The binder covers a patch of a Barstar family protein from a Rhodocyclaceae bacterium, made up of a short helix, the loop that follows it, neighbouring strands and part of the N-terminal segment. The binder is a 66-residue minibinder with three helices. All structures and effects on binding described here are computed with a model, and none is measured.

Target sequence: MISSSQTPPQDFLAGPNGLMPLPPTDYAALPLYPDEDNTHCIEIALGIAAKKAGILAAFARAFDMPRWFGHNWDALYDCLTDLDWLPAGDFVVLLSGSIANAQDRATLVSLLEEVCDAWQARGVAFHLFIDPALIEGA

Starting binder sequence: MTFLEMFRKIANGFEDPEERREMLEKNIRITEEFLAEMRADPEKYSARQVRRGEENLALARELLAQ

The two are predicted to dock like this:
């Protein structure tokens, strides 16, 4: 029996920003999450054992980053906390796949937590659904 | 894009057909349950939410039929 009648919270966008584990078996619930006309839904599929350059490129493509994006962790943080080239609105990101290097994985997760905090302080919703494989030793 | 548009991309990206079918069937089940809940409580849920649920079902059924 798979009695999971979990309906996403309908005030989800008003909730705290953060990283939320979402395994592929739970993708079935994604369309039930609330959105608004100004909600940006962004999918980032890293694939298997992604390396730093591939991770950075995947984010750059997904967020339509400007040509001056520097392709390093500091530049990624700066761009993700800026996003002024996109229409104003809330962000919901699905990040899937796995990362080859444990240090790169830890760096990315910490960076994304800081991005969520930065947007929280500015009153902008920025939520990430993240593949549990990207979170080690929970 | 919207959650429905993202869902279509996700479904089209599944490599394992069995996992894709299971995910779509699960989505249909939980969406039908949610629609029943929403229709039973119109003070809590808006007409827009109901229409979104109906669009979800139509999309999931379309994807499952492919």
């Amino acid at each position: 029996m798979i009695s999971s009648s979990q309906t996403p919270p309908q005030d989800f966008l008003a909730g705290p920003n953060g990283l939320m584990p979402l395994p592929p078996t739970d993708y079935a619930a994604l369309p039930l999450y609330p959105d608004e006309d100004n909600t940006h839904c962004i999918e980032i599929a890293l694939g298997i054992a992604a390396k730093k350059a591939g991770i950075l490129a995947a984010f750059a493509r997904a967020f339509d980053m400007p040509r001056w994006f520097g392709h390093n962790w500091d530049a990624l943080y700066d761009c993700l906390t800026d996003l002024d080239w996109l229409p104003a609105g809330d962000f919901v990101v699905l990040l899937s796949g796995s990362i080859a290097n444990a240090q790169d994985r830890a760096t990315l997760v910490s960076l994304l937590e800081e991005v969520c905090d930065a947007w929280q302080a500015r009153g902008v919703a920025f939520h990430l659904f993240i593949d549990p494989a990207l979170i080690e030793g929970a | 894009m919207t959650f429905l548009e993202m869902f279509r991309k996700i479904a089209n990206g599944f490599e394992d057909p069995e996992e894709r079918r299971e995910m779509l069937e699960k989505n249909i089940r939980i969406t039908e349950e949610f629609l029943a809940e929403m229709r039973a409580d119109p003070e809590k849920y808006s007409a827009r939410q109901v229409r979104r649920g109906e669009e979800n079902l139509a999309l999931a059924r379309e994807l499952l039929a492919q």

Each mutant is made from the working design, the best binder so far, and is compared with it. Mutations always refer to the binder, and residues of the target are marked as such.

The first mutant combines F3A, I10F and K26V, and its affinity is estimated to be far lower than that of the starting design. In helix 1, F3 rests against target Y33, P34, D35, C41 and V92, and I10 against target Y27 and L94. K26, in helix 2, forms a salt bridge with target D26 and a hydrogen bond to the backbone of target T25. The mutations remove a ring, add bulk and delete a charge all at once. The model cannot place the mutant reliably, and no single change can be blamed.

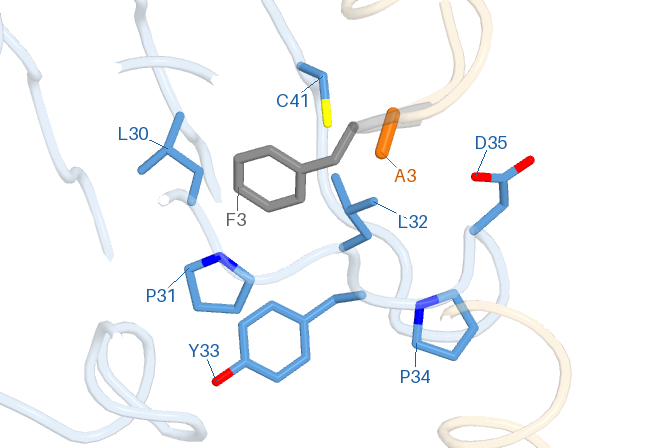
F3A near target Y33, P34, D35 and C41, with the old side chain gray, the new one orange and the target's residues blue. Here and below, any dashes link polar atoms that lie close in one sampled model; the description keeps to bonds found in a majority of the models.

Next comes N56P, which on this prediction would make binding much weaker. N56 lies in helix 3 against target P31. Proline lacks a backbone NH and tends to kink helices, so the failure to find a dependable binding mode may reflect damage to the binder's own shape.

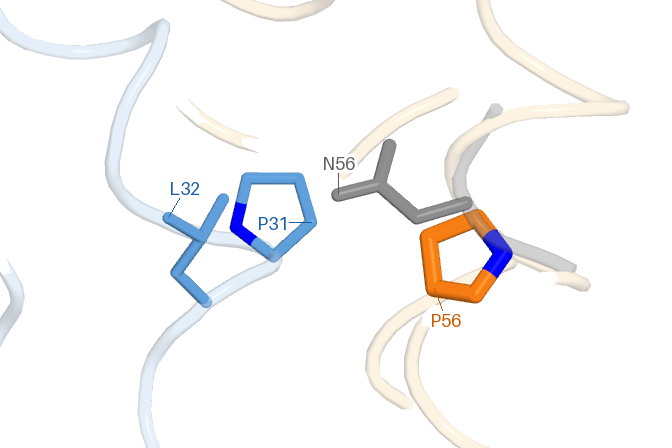
N56P laid onto the working design's pose, beside target P31 and L32.

Applied to this binder, F34M is predicted to be highly detrimental. F34, in helix 2, touches target T7, Q10 and L32. Methionine is also hydrophobic, but it is flexible and has no flat face. With it the complex becomes uncertain, which suggests that greasiness alone is not enough here.

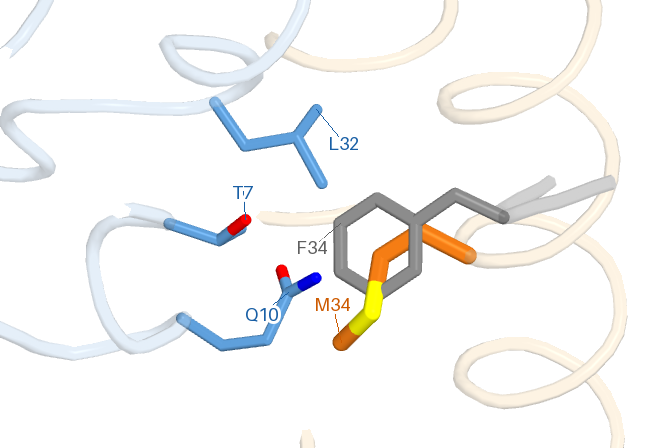
F34M with target T7, Q10 and L32.

The F7D mutant is expected to bind far worse, and it has no well-defined position on the target. F7, in helix 1, lies against target P31, and aromatic rings pair well with proline. Aspartate takes that surface away and probably puts a charge where it is costly to shield from water.

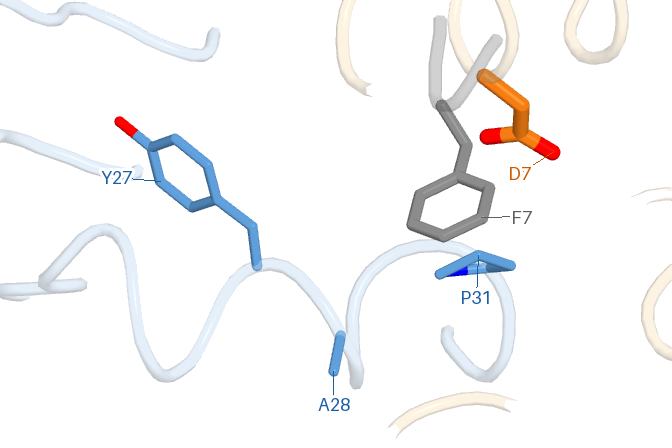
F7D laid onto the working design's pose, near target Y27, A28 and P31.

With F3V, K9D and M23L together, affinity is estimated to fall far below that of the working design. Valine offers less surface than F3, and leucine reshapes the contact that M23 in helix 2 makes with target Y27 and A28. K9 only grazes target E43, but an aspartate there could repel it. Any of these might contribute, and the modelled complex is too uncertain to say which.

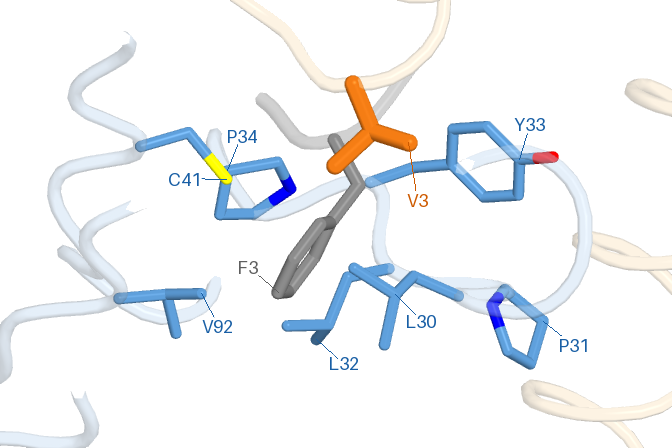
F3V with target Y33, P34, C41 and V92.

Combining M1Y, F14N and I30T would, by the calculation, weaken binding greatly. M1 touches target C41, and their backbones share a hydrogen bond. F14, in a loop, meets target Y27, while I30 in helix 2 covers target A28, A29 and L32. Asparagine and threonine put polar groups into nonpolar contacts, a plausible cost, but no trustworthy arrangement emerges and their effects cannot be separated from the tyrosine's.

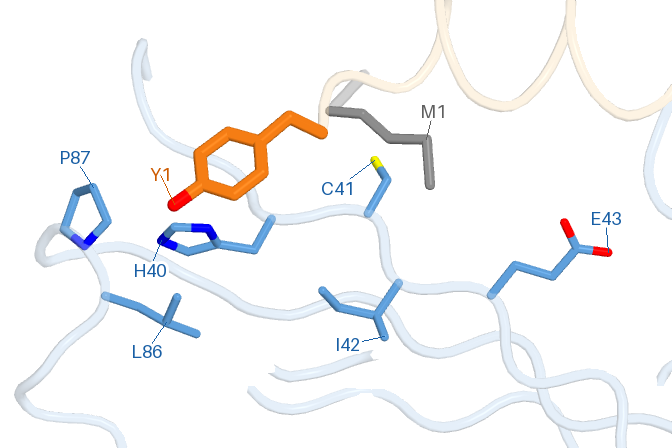
M1Y near target H40, C41, I42 and E43.

R48H is predicted to be very harmful to binding, leaving the binder without a clear placement. R48, in helix 3, only brushes target D35, E36 and D37, so direct contacts do little to explain this. One possibility is that arginine's positive charge attracts this acidic stretch, as the shorter, mostly neutral histidine would not.

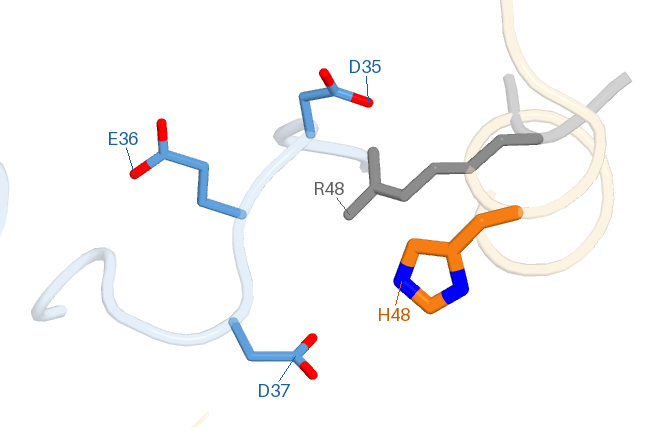
R48H beside target D35, E36 and D37.

The F34R mutant binds worse in the model, though the drop is smaller than with methionine. Arginine keeps the contact with target Q10, reaches target P31 and hydrogen-bonds to the backbone of target P8, but gives up target T7 and L32. The binder shifts, bringing its S46, R48 and Q49 to target D35, while F3, F7 and F14 lose contact with target D35, P31 and Y27, respectively. The new polar contacts apparently do not make up for the lost packing.

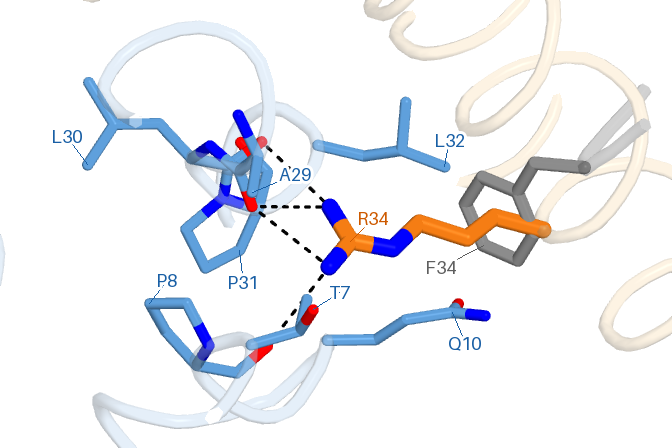
F34R with target P8, Q10, P31 and L32.

The affinity of the F34V mutant is estimated to be much lower, and its docking is unresolved. Valine is probably too short to span target T7, Q10 and L32. Since flexible, charged and small branched replacements all lose ground, the broad ring seems to be what suits position 34.

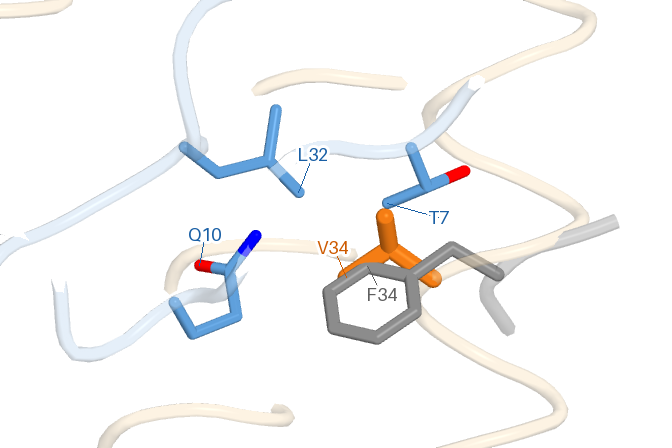
F34V with target T7, Q10 and L32.

On this prediction, N27R, E37V and R52M together would make binding stronger. In helix 2, N27 hydrogen-bonds to the backbone of target A28, and the longer arginine keeps that bond while also reaching the backbone of target L30. E37 skims target T7, whereas valine settles against target P9. In helix 3, R52 has a salt bridge with target D35 and a hydrogen bond to the backbone of target P31, which methionine trades for packing along target L32, Y33 and P34.

The binder also moves: its T2 and L4 pick up target D35, and F3 gains target L30 while leaving target P34, D35 and V92. The credit belongs to the three mutations as a set, and all are carried into the new working design.

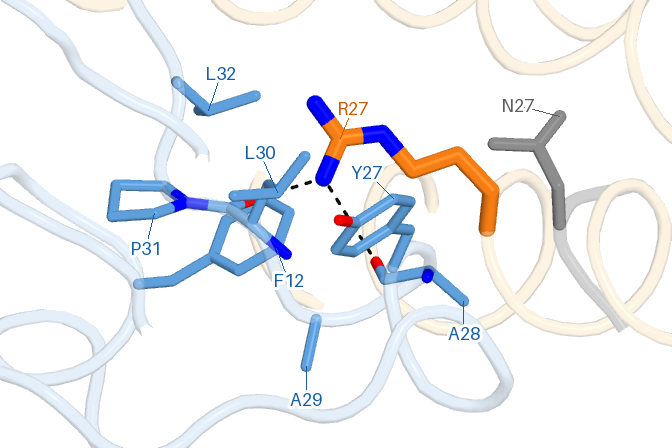
N27R with target A28, A29, L30 and P31.

Applied to this design, M1F is predicted to be strongly detrimental, and no credible complex is found. Phenylalanine could in principle make the same backbone hydrogen bond to target C41 as M1. Its rigid ring may fit poorly beside the strand, but the contacts do not settle the cause.

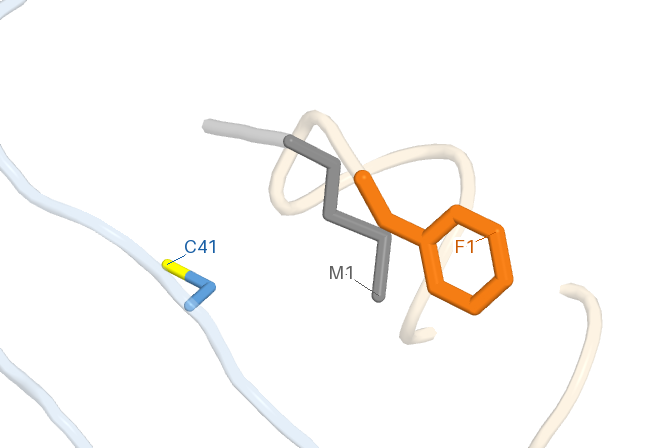
M1F beside target C41.

A mutant carrying F3L, M6W and T31L is expected to bind far worse. F3 now touches target L30, Y33 and C41, and M6 in helix 1 lies against target C41 and L94. T31, in helix 2, is only just within reach of target F12 and L32. Losing the ring at position 3, crowding the strands with tryptophan or enlarging position 31 could each matter, and the model offers no reliable structure to decide among them.

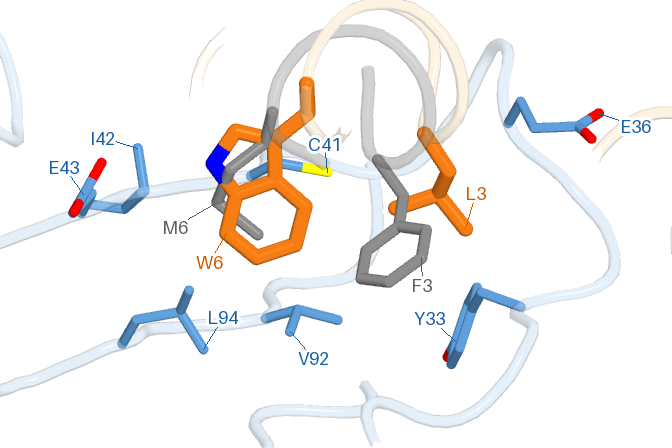
F3L and M6W near target Y33, C41, V92 and L94.

For I10A, estimated affinity is far below that of the working design, and the binding mode is in doubt. Isoleucine bridges target Y27 and L94. Alanine suits a helix well, so the likelier problem is the gap its lone methyl group would leave between these hydrophobic side chains.

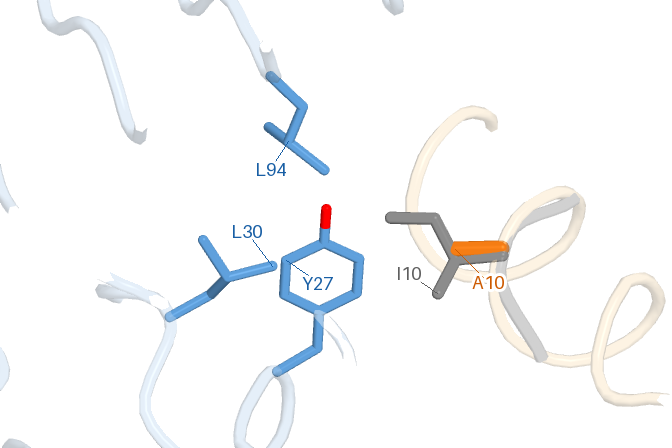
I10A laid onto the working design's pose, with target Y27, L30 and L94.

Introducing F3M, R27K and I30Y would, in the model, make binding much weaker. M3 keeps target L30 and Y33 but loses target C41. K27 still touches target A28, yet makes neither of arginine's backbone hydrogen bonds, perhaps because it has only one terminal nitrogen. Y30 exchanges target F12 for Q10 and A28 while staying on target A29. As the binder shifts, its T2 and L4 let go of target D35, and K26 loses its salt bridge with target D26. The cost cannot be pinned on one mutation.

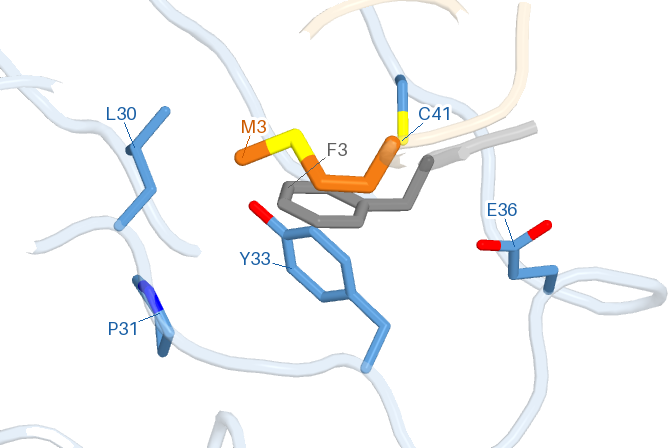
F3M with target L30, Y33 and C41.

The combination of F3M, F7Y and M23I is predicted to be severely detrimental, with no convincing fit to the target. It again removes the F3 ring, adds a hydroxyl where F7 lightly meets target Y27 and L30, and puts a stiffer, branched residue against target A28. Every mutant that replaces F3 has fared poorly, though always with other mutations present.

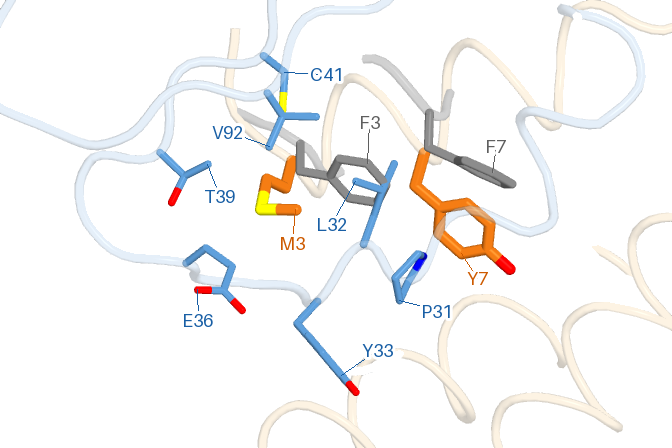
F3M and F7Y near target P31, L32, Y33 and C41.

The mutant with T31L alone is predicted to bind far better. Where threonine hardly reaches target F12 and L32, leucine makes a proper hydrophobic contact with target L32. It also favors helices more than threonine does, which may steady helix 2. The binder resettles, with T2 moving its hydrogen bond from target D35 to E36 and F3 gaining target P31 and P34. In exchange, F3 leaves target Y33, and M1 no longer nestles against target C41.

T31L joins the working design. Its earlier poor showing therefore probably comes from F3L, M6W or the combination, a reminder that a useful mutation can be hidden by its companions.

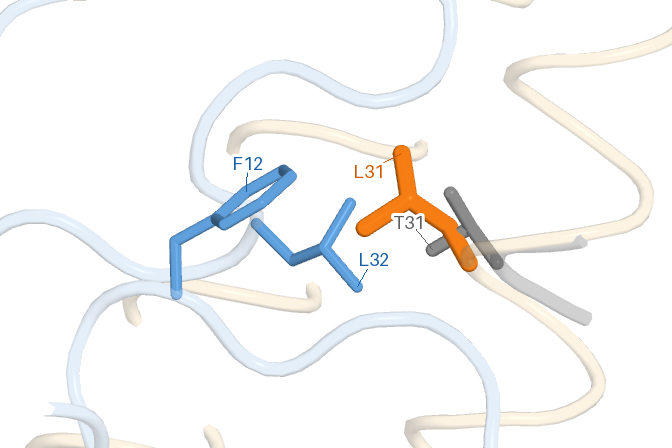
T31L with target F12 and L32.

With L4M, R27H and M52R, affinity is estimated to be much lower than that of the working design. L4, in helix 1, touches target E36 and hydrogen-bonds to it through its own backbone. R27 now bonds to the backbone of target A28, L30 and P31, a span that histidine is probably too short to cover. M52 lies along target Y33, P34, D35 and E36, and arginine restores the starting residue in a changed setting. The mutant cannot be positioned with any certainty, and the individual effects remain unknown.

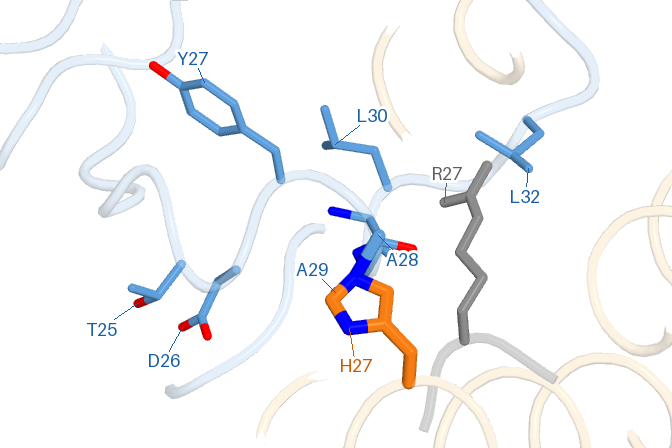
R27H near target Y27, A28, A29 and L30.

On this prediction, F7H would weaken binding sharply, and it yields no dependable complex. F7 now rests against target L30. Histidine keeps a ring, but a smaller and more polar one. Together with F7D, this suggests that the position needs a sizeable nonpolar surface.

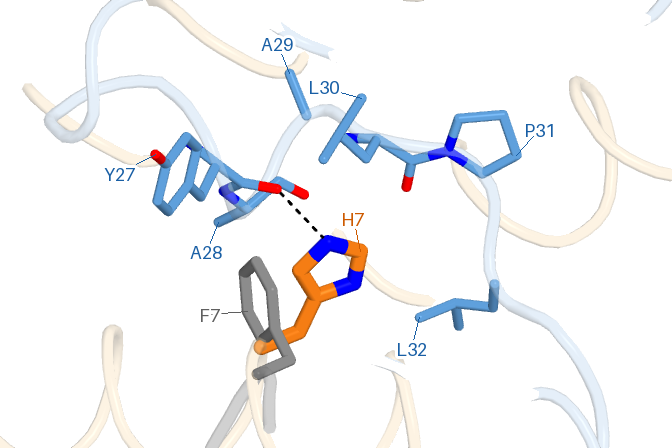
F7H with target Y27, L30 and P31.

The best design overall carries N27R, T31L, E37V and R52M. It is predicted to bind far better than the starting design, and the model is confident about its interface.

Final binder sequence: MTFLEMFRKIANGFEDPEERREMLEKRIRILEEFLAVMRADPEKYSARQVRMGEENLALARELLAQ

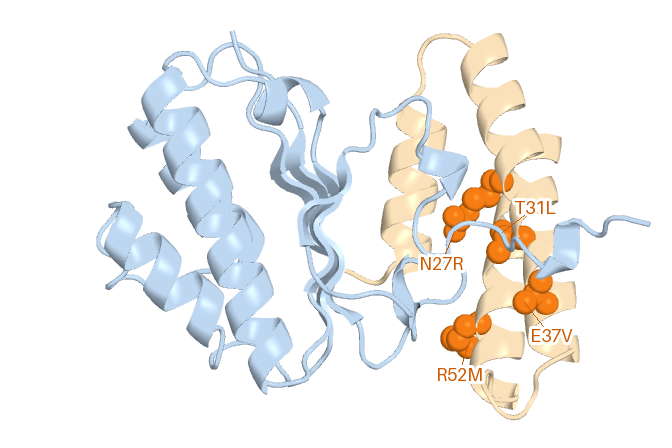
The whole final complex, with the target pale blue, the binder pale orange and the side chains that differ from the start as orange spheres.

The predictions favor a binder that lays hydrophobic side chains along the target's stretch from Y27 to P34 and onto the adjacent strands. Single mutations support phenylalanine at position 7 against target L30, isoleucine at 10 between target Y27 and L94, leucine at 31 against target L32, and phenylalanine at 34, which ends up among target P9, D11, L32 and Y33. They also favor keeping methionine at position 1, whose backbone pairs with target C41. Phenylalanine at 3 and methionine at 52 make broad contacts, but the evidence for them comes only from combined mutations.

Among polar residues, the predictions favor arginine at 48, which in the final complex forms salt bridges with target D35 and D37. Arginine at 27, likewise tested only in combinations, appears well suited to the target's backbone at A28, L30 and P31. The changes to avoid are shrinking the hydrophobic anchors at 10 and 34, making 7 or 34 polar, putting a phenylalanine at 1, replacing the charge at 48 with histidine, and introducing proline into helix 3 at position 56.